# Minibinder variants against the aminoacyl carrier protein from Tsukamurella

The target is the aminoacyl carrier protein from Tsukamurella.

Target sequence: MLVGGAVDEAIRSIVAAHGRLTRPIAEIAGGDDLFALGLTSHAAVNVMLAIEDRFTIEFPDASMTKNTFSTLDSLAATVRELAG

Starting binder sequence: SNPEIVRRLKEQLIAAAKEIIPILERAIEISEAGEDPAEEERLKRIAVEKFAGFYVLLRRFKRESGSPELLGRVLENPDIEYMNDLPWQVKPYY

A model of the two together, with the target as the first chain:
């Protein structure tokens, strides 16, 4: 299935493309708070939908939380769990 | 893309947002007053169900429109944007 590093790289690419963050993705650590860096609810929905397409998954209602979208690490962890 | 289906889905998305907004606003009002945690919990459960329906429609809209531009414009619709921006502490997903 997906290798962990490939998931992290894809998540960074998606967040860079859709997140409208105030800093370049290369300057953002895996634990940095994305909402504090400019991720809006609108952008978070775009990120979610792009992740679903990229990994052929669907976020269950229980995983669609502020915590899930708060950092690159939490997004990646959720994707690894859903993609298996 | 089928423009009639896309138009209908957009209308359904806006209608769903308008239905969800008063539920969230009431839950926020109760939460801020600190008066009725049972009613707050009931409203949150209803909101979860309605958001699930909204996201089914949104995924259909994305697929049927085939257009990131149209998806972005629908998410910027005033009712949908307002619904998504309401405080995280009362929304089941954000």
């Amino acid at each position: 299935m997906l290798v962990g590093g490939a998931v992290d790289e894809a998540i960074r690419s998606i967040v860079a493309a859709h997140g409208r963050l105030t800093r370049p993705i290369a300057e953002i650590a895996g634990g940095d708070d994305l909402f504090a860096l400019g991720l809006t609810s609108h952008a978070a929905v775009n990120v979610m939908l792009a992740i679903e397409d990229r990994f052929t998954i669907e976020f269950p209602d229980a995983s669609m939380t502020k915590n899930t979208f708060s950092t690159l690490d939490s997004l990646a962890a959720t994707v690894r769990e859903l993609a298996g | 893309s089928n423009p009639e289906i896309v138009r209908r889905l957009k209308e359904q998305l806006i209608a769903a947002a308008k239905e969800i907004i008063p539920i969230l606003e009431r839950a926020i009002e109760i939460s801020e007053a600190g008066e009725d945690p049972a009613e707050e919990e009931r409203l949150k459960r209803i909101a979860v169900e309605k958001f699930a329906g909204f996201y089914v429609l949104l995924r259909r809209f994305k697929r049927e429109s085939g257009s990131p531009e149209l998806l972005g414009r629908v998410l910027e619709n005033p009712d949908i944007e307002y619904m998504n921006d309401l405080p995280w502490q009362v929304k089941p997903y954000y």

The structures and binding effects below come from a structure prediction model, so treat them as plausible estimates rather than measurements.

## Trial 1: Glu81Ala

The binder mutation Glu81Ala is predicted to leave binding about the same. Position 81 lies in helix 4, and neither glutamate nor alanine keeps a steady contact with the target, so removing the charge seems to cost nothing. The starting design remains the current lead.

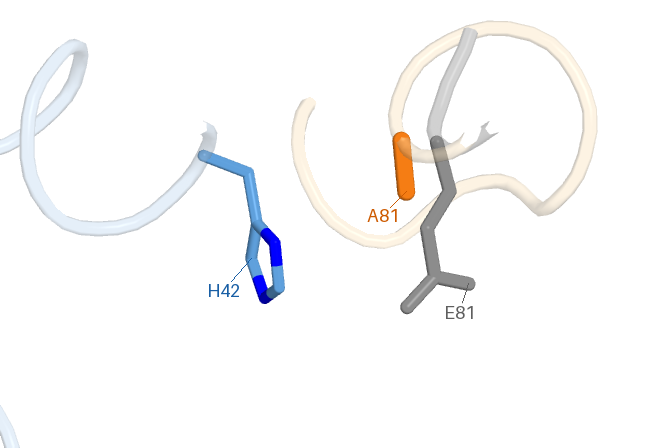
Glu81Ala and target His42, with the old side chain in gray, the new one in orange and target residues in blue. Each close-up shows one of several predicted models, with close polar atoms joined by dashes; the discussion ignores those that don't recur across predictions.

## Trial 2: Lys91Arg

Lys91Arg makes no appreciable difference to predicted binding. This loop lysine has no lasting partner on the target, and arginine, which keeps the positive charge, only grazes target Ser41. A hydrogen bond also appears between the backbones of binder Tyr94 and target Met64, but it brings no net benefit, and the mutation is not kept.

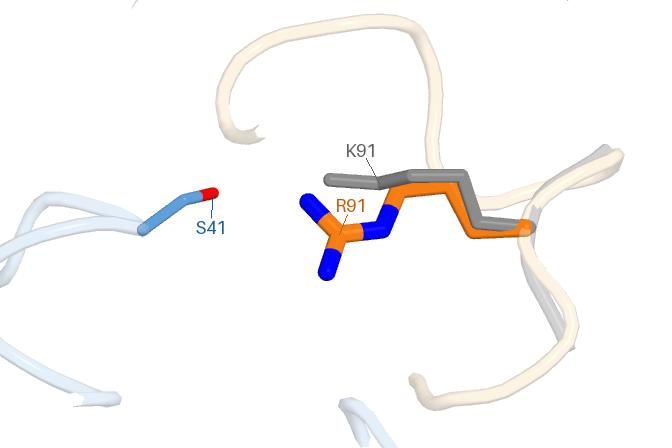
Lys91Arg, shown with target Ser41.

## Trial 3: Lys62Glu and Tyr93Ser

Together, Lys62Glu and Tyr93Ser are predicted to diminish binding. In the current lead, Lys62 of helix 2 rests against target Leu49 and forms a salt bridge with target Asp53, while the loop residue Tyr93 lies against target Asp61. The variant cannot be placed reliably on the target, so its contacts are unknown. Glutamate could repel Asp53, and serine gives up the broad surface of the ring, so either might be responsible. Both are dropped.

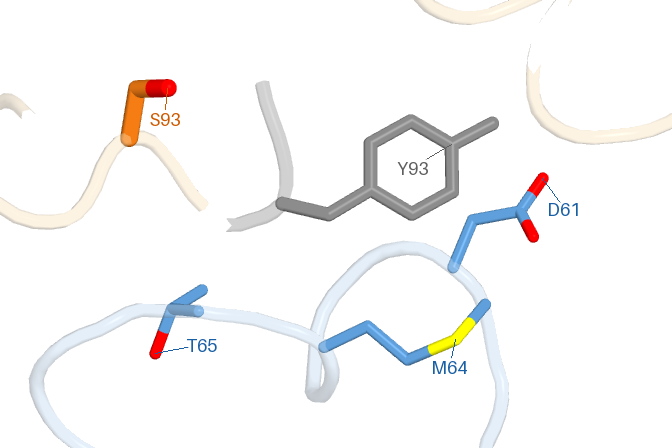
Tyr93Ser, with the variant laid onto the earlier design's pose beside target Asp61, Met64 and Thr65.

## Trial 4: Leu75Tyr and Tyr93Leu

Pairing Leu75Tyr with Tyr93Leu is expected to diminish binding. Binder Leu75, in helix 3, makes a hydrophobic contact with target Val45, and binder Tyr93 meets target Asp61. The variant's position is too uncertain to show what replaces these contacts. Tyrosine may be too large or too polar for the spot beside Val45, but its effect cannot be separated from the loop mutation. The current lead stands.

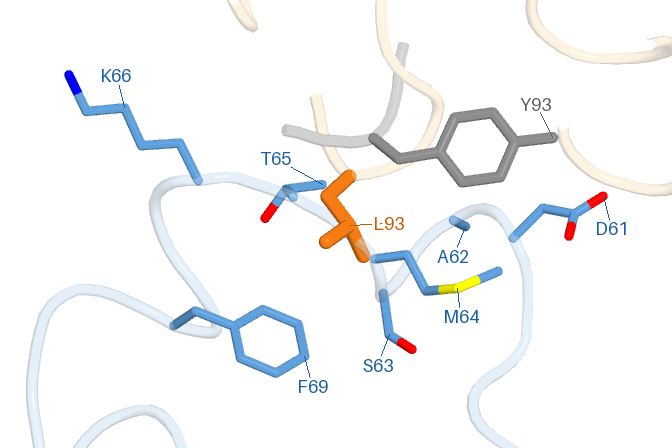
Tyr93Leu, with the variant superimposed on the earlier pose and target residues including Asp61, Met64, Thr65 and Lys66.

## Trial 5: Leu75Ser

On its own, Leu75Ser is predicted to diminish binding and is set aside. No dependable bound arrangement emerges, but this time the loss traces to a single position. A small, polar serine probably cannot cover target Val45 as leucine does.

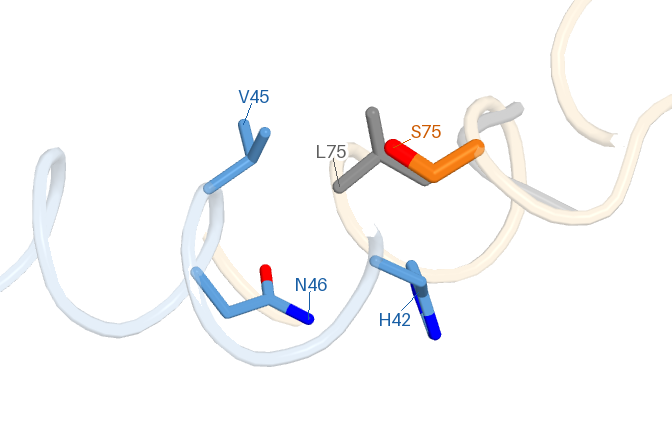
Leu75Ser, with the variant laid onto the earlier pose beside target His42, Val45 and Asn46.

## Trial 6: Lys62Ala and Trp88Phe

Lys62Ala combined with Trp88Phe diminishes predicted binding. Alanine lacks both the long chain that meets target Leu49 and the charge that pairs with target Asp53. Phenylalanine shrinks the loop side chain that leans on target Lys66. With no trustworthy placement for the variant, the cost cannot be divided between the mutations, and neither is carried forward.

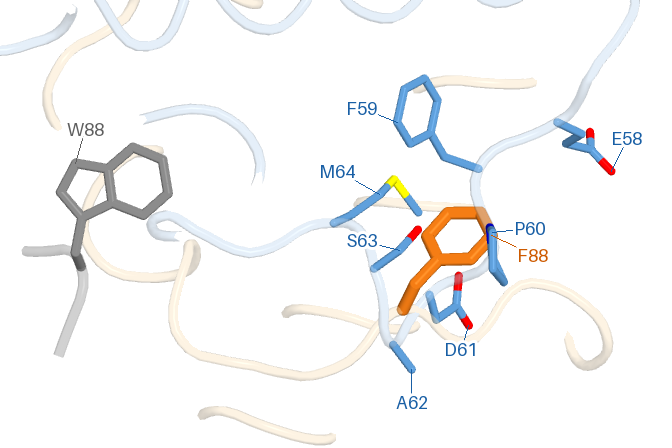
Trp88Phe, with the variant overlaid on the earlier pose and target residues Glu58 through Met64.

## Trial 7: Gly72Ile and Leu75Pro

Gly72Ile and Leu75Pro, both in binder helix 3, are predicted to diminish binding. Gly72 has no steady target contact to lose, whereas Leu75 covers target Val45. How the variant would sit is unresolved. Proline lacks the backbone NH needed for regular helical hydrogen bonding and may distort the helix, while isoleucine adds bulk where there was no side chain. The current lead is unchanged.

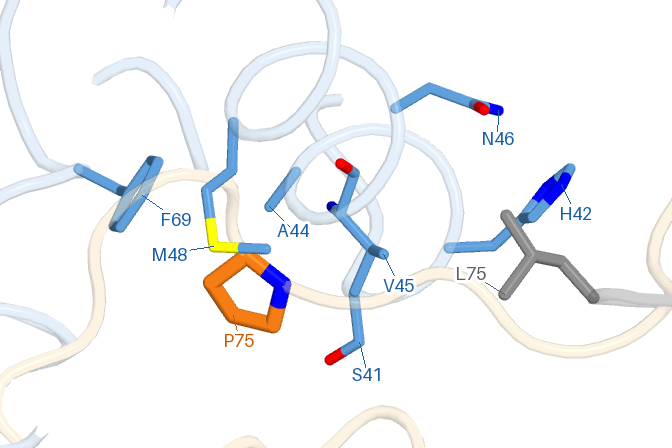
Leu75Pro, with the variant laid onto the earlier pose and target residues including His42, Val45, Asn46 and Met48.

## Trial 8: Lys62Val

The single mutation Lys62Val is predicted to diminish binding. The new contacts are uncertain, but valine cannot form lysine's salt bridge with target Asp53, and its short, branched side chain is less suited to a helix. Designs with glutamate, alanine or valine here all fare worse, which suggests that lysine's combination of reach and positive charge is useful. Lys62 stays.

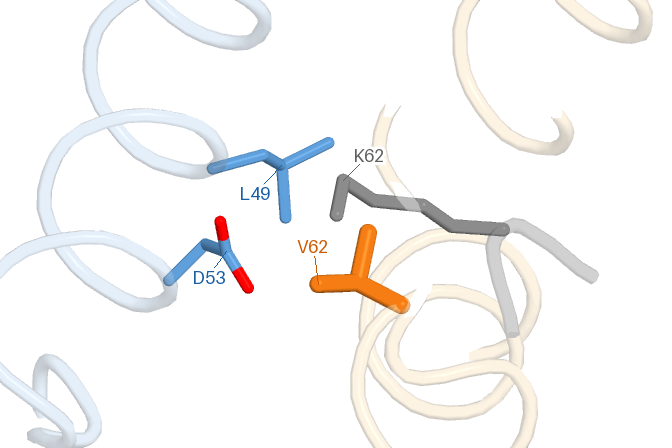
Lys62Val, shown with target Leu49 and Asp53.

## Trial 9: Leu75Val

Leu75Val diminishes computed binding, so leucine is retained. The variant has no reliable position on the target. Valine is still hydrophobic, but it is shorter and branches next to the backbone, so it may reach target Val45 poorly or strain helix 3. Taken with the tyrosine, serine and proline variants, this suggests that shape matters here as well as hydrophobicity.

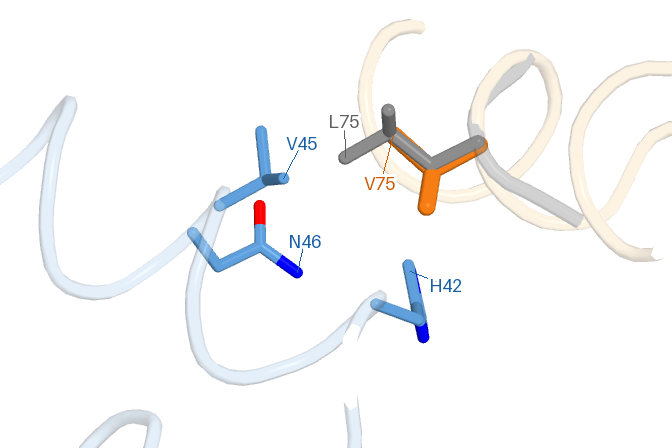
Leu75Val, with the variant superimposed on the earlier pose beside target His42, Val45 and Asn46.

## Trial 10: Tyr55Leu and Tyr93His

With Tyr55Leu and Tyr93His, predicted binding stays about level. In the current lead, Tyr55 of helix 2 nestles against target Met48 and Met64, and Tyr93 meets target Asp61. Leucine might preserve a hydrophobic contact with the methionines, and histidine still offers a flat ring. However, the variant's placement is doubtful, so the contacts cannot explain why it holds up. Neither mutation is adopted.

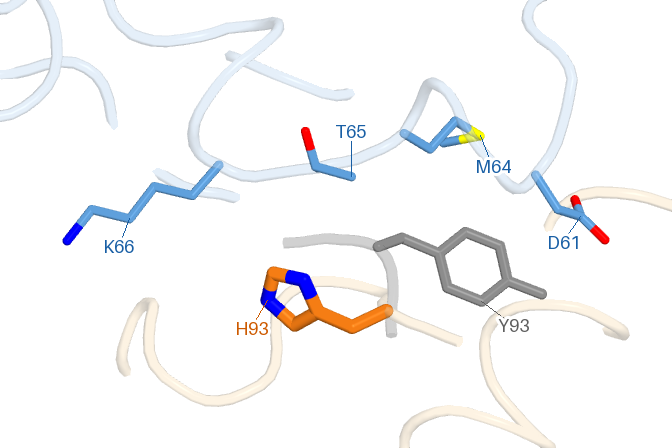
Tyr93His, shown with target Asp61, Met64, Thr65 and Lys66.

## Trial 11: Leu58Met

Leu58Met is predicted to diminish binding. Binder Leu58, in helix 2, presses against target Leu49, as does binder Leu71 from helix 3. The modelled complex is too uncertain to show where methionine goes. It is similarly nonpolar but longer and more flexible, and may fill this space less neatly. The current lead keeps its leucine.

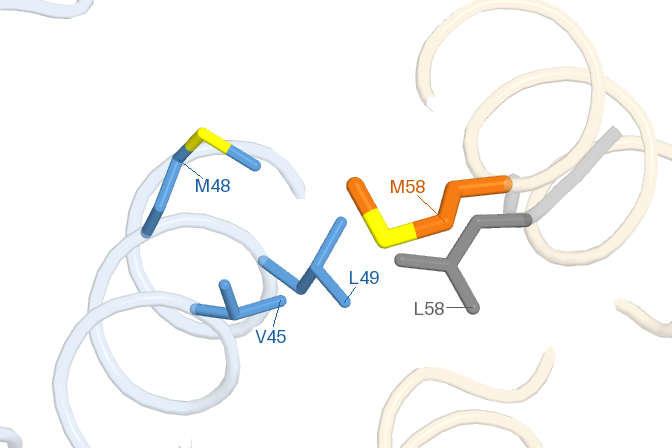
Leu58Met, shown with target Val45, Met48 and Leu49.

## Trial 12: Arg59Ile and Trp88Gln

For Arg59Ile with Trp88Gln, the prediction is diminished binding. Arg59, in binder helix 2, forms salt bridges with target Glu52 and Glu58 and lies along the latter. Isoleucine cannot complement those charges, and glutamine removes the aromatic surface that meets target Lys66. Lost charge pairing is a plausible cause, but the mutations are not tested separately and the variant's contacts are unknown. Both are discarded.

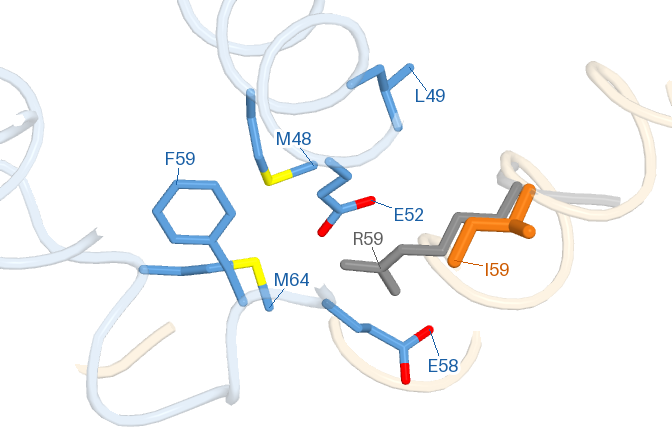
Arg59Ile, with the variant laid onto the earlier pose and target residues including Leu49, Glu52 and Glu58.

## Trial 13: Asn84Leu

Asn84Leu is predicted to boost binding by a large margin. Asparagine at this helix 4 position contacts the target only through a backbone hydrogen bond to Ser41. Leucine keeps that bond and adds side-chain packing against target His42 and Val45. Next door, binder Asp85 gains hydrogen bonds to both the backbone and the side chain of target His42.

The likely explanation is that a nonpolar side chain suits the surface offered by the histidine ring and the valine, and that covering it helps seat helix 4. A bond made through the backbone can survive a change of side chain, so little is given up in exchange. This variant becomes the current lead.

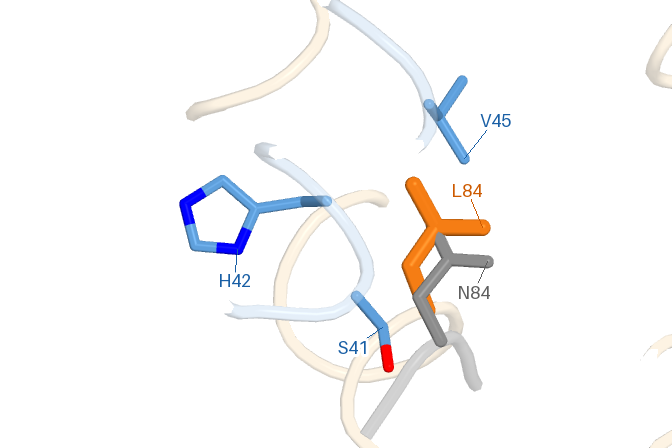
Asn84Leu, shown with target Ser41, His42 and Val45.

## Trial 14: Asp85His

Added to the Leu84 design, Asp85His is predicted to diminish binding. The aspartate in helix 4 hydrogen bonds to the backbone of target Ser41 and His42 and to the His42 side chain, whereas histidine merely brushes Ser41. Elsewhere, binder Trp88 loses its contact with Ser41, and binder Lys62 trades a hydrogen bond to the backbone of target Leu49 for a salt bridge with target Asp53.

Ser41 and His42 lie at the start of a target helix, where exposed backbone NH groups tend to welcome a compact, negatively charged acceptor. A bulkier, mostly neutral histidine probably fits that role poorly. Asp85 is retained.

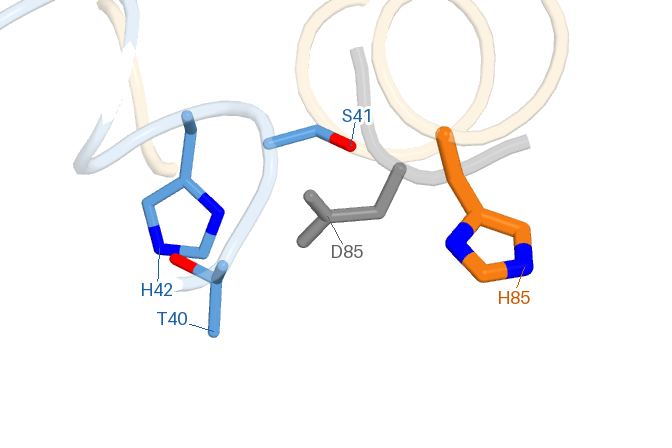
Asp85His, shown with target Thr40, Ser41 and His42.

## Trial 15: Lys44Gln and Tyr93His

Lys44Gln and Tyr93His leave predicted binding essentially unchanged. Position 44, in binder helix 2, makes no steady target contact with either side chain. In the current lead, Tyr93 only skims target Met64 and Thr65, and histidine keeps just a faint contact with Thr65.

Binder Asp85 also loses its hydrogen bonds to target His42. The contacts do not explain why this comes without a penalty, and it cautions against attributing the Asp85His result to those bonds alone. The current lead stays as it is.

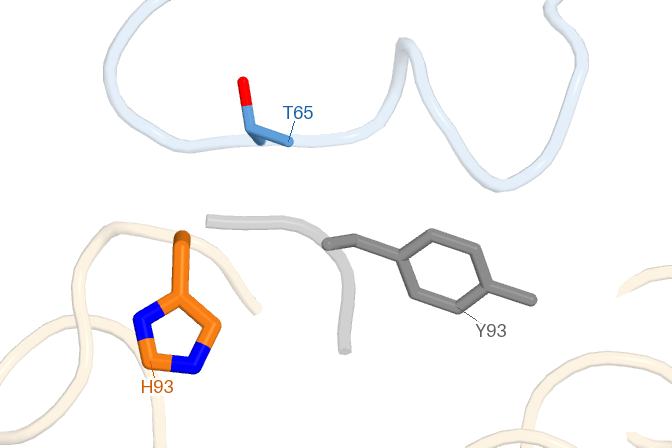
Tyr93His and target Thr65, with the old binder laid onto the new pose.

## Trial 16: Glu81Ala and Tyr94Asn

Together, Glu81Ala and Tyr94Asn are predicted to boost binding. In the current lead, Glu81 rests against target His42, and alanine preserves that contact with a small, helix-friendly side chain. Tyr94, at the binder's C terminus, lightly touches target Met64, Thr65 and Lys66, while asparagine has no regular partner. Elsewhere, binder Lys62 gains packing and a salt bridge with target Asp53, and binder Trp88 loses its contact with target Ser41.

A small shift in how the binder sits may account for the gain, though the same salt bridge also appears with Asp85His and so cannot guarantee one. Glu81Ala alone is neutral in trial 1, but that design lacks Leu84, so neither mutation can take sole credit. Both are carried into the current lead.

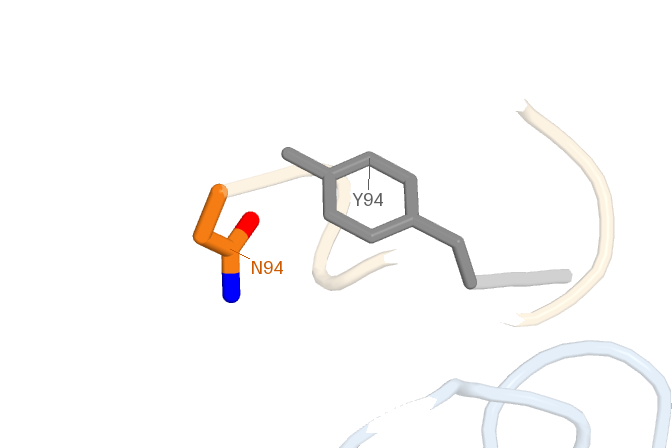
Tyr94Asn, with the old binder laid onto the new pose and no target residue close enough to be drawn.

## Trial 17: Gly72Arg

Gly72Arg is predicted to diminish binding sharply. Glycine at this helix 3 position makes only glancing contact with target Asn46. Arginine brings a positive charge close to target Arg20, so repulsion is a likely contributor. Bulk may matter too, which would be consistent with the Gly72Ile variant, although its accompanying proline clouds that comparison. Gly72 stays.

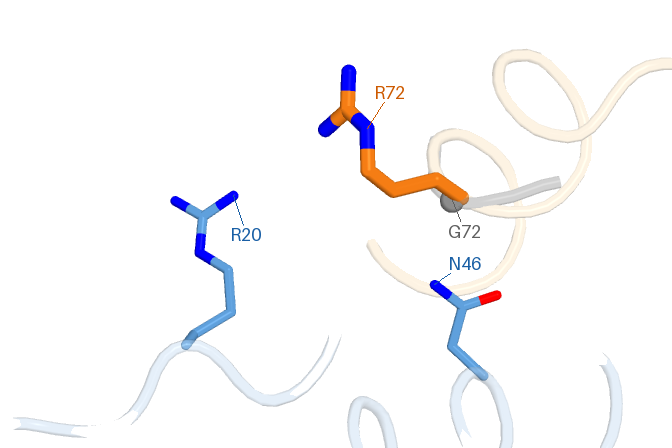
Gly72Arg, shown with target Arg20 and Asn46.

## Trial 18: Trp88Phe

Trp88Phe has little effect on expected binding and is not adopted. In the current lead this loop position has no persistent target contact, and phenylalanine creates none. The result hints that Lys62Ala is the costlier mutation in trial 6, although Trp88 does touch the target in the starting design.

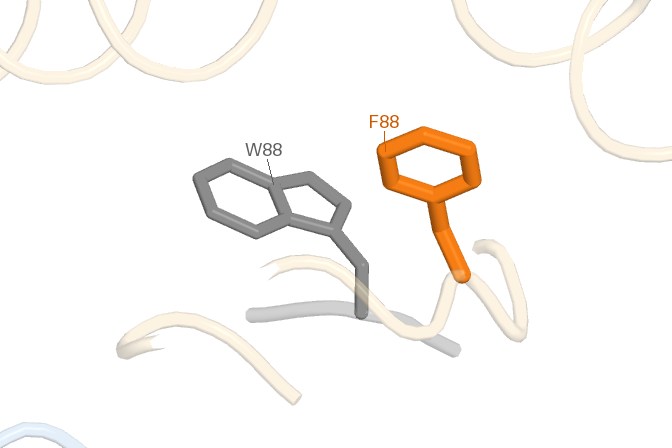
Trp88Phe, with no target residue near enough to be drawn.

## The best design and what this target wants

The best design of the series comes from trial 16 and carries Glu81Ala, Asn84Leu and Tyr94Asn. It is predicted to bind far better than the starting design, and its interface is modelled with confidence.

Final binder sequence: SNPEIVRRLKEQLIAAAKEIIPILERAIEISEAGEDPAEEERLKRIAVEKFAGFYVLLRRFKRESGSPELLGRVLENPDIAYMLDLPWQVKPYN

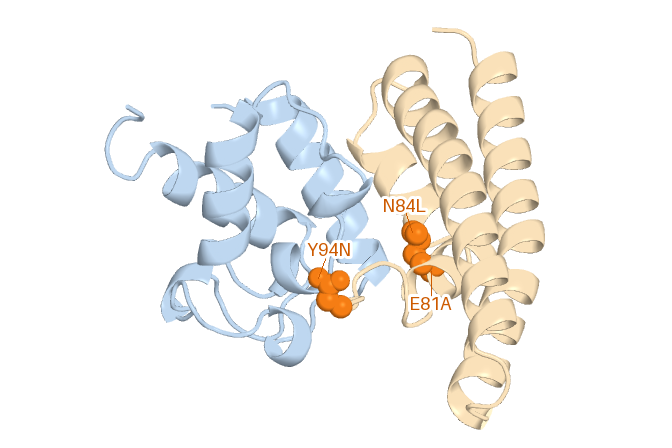
The whole final complex, with the target in pale blue, the binder in pale orange and the side chains that differ from the start as orange spheres.

The predictions favor well-fitted hydrophobic side chains along the target helix bearing His42, Val45 and Leu49. Binder Leu84, the source of the clearest gain, covers target His42 and Val45, with binder Ala81 also against His42. Binder Leu75 meets target Val45 and Asn46, and binder Leu58 and Leu71 share target Leu49. Binder Tyr55 spans target Val45 and Met64, though leucine may be tolerated there.

Around that patch, the predictions favor complementary polar groups. Binder Arg59 pairs with target Glu52 and Glu58, binder Lys62 with target Asp53, and binder Glu76, which no trial varies, with target Arg20. At binder position 85, aspartate is preferred to histidine beside target Ser41 and His42. Binder positions 44, 88, 91 and 93 appear to accept modest substitutions.

The predictions argue against replacing leucine at binder positions 58 or 75, even with a similar hydrophobic residue. They also disfavor removing the positive charge at 62, and probably at 59, or placing a large positive side chain at 72, next to target Arg20.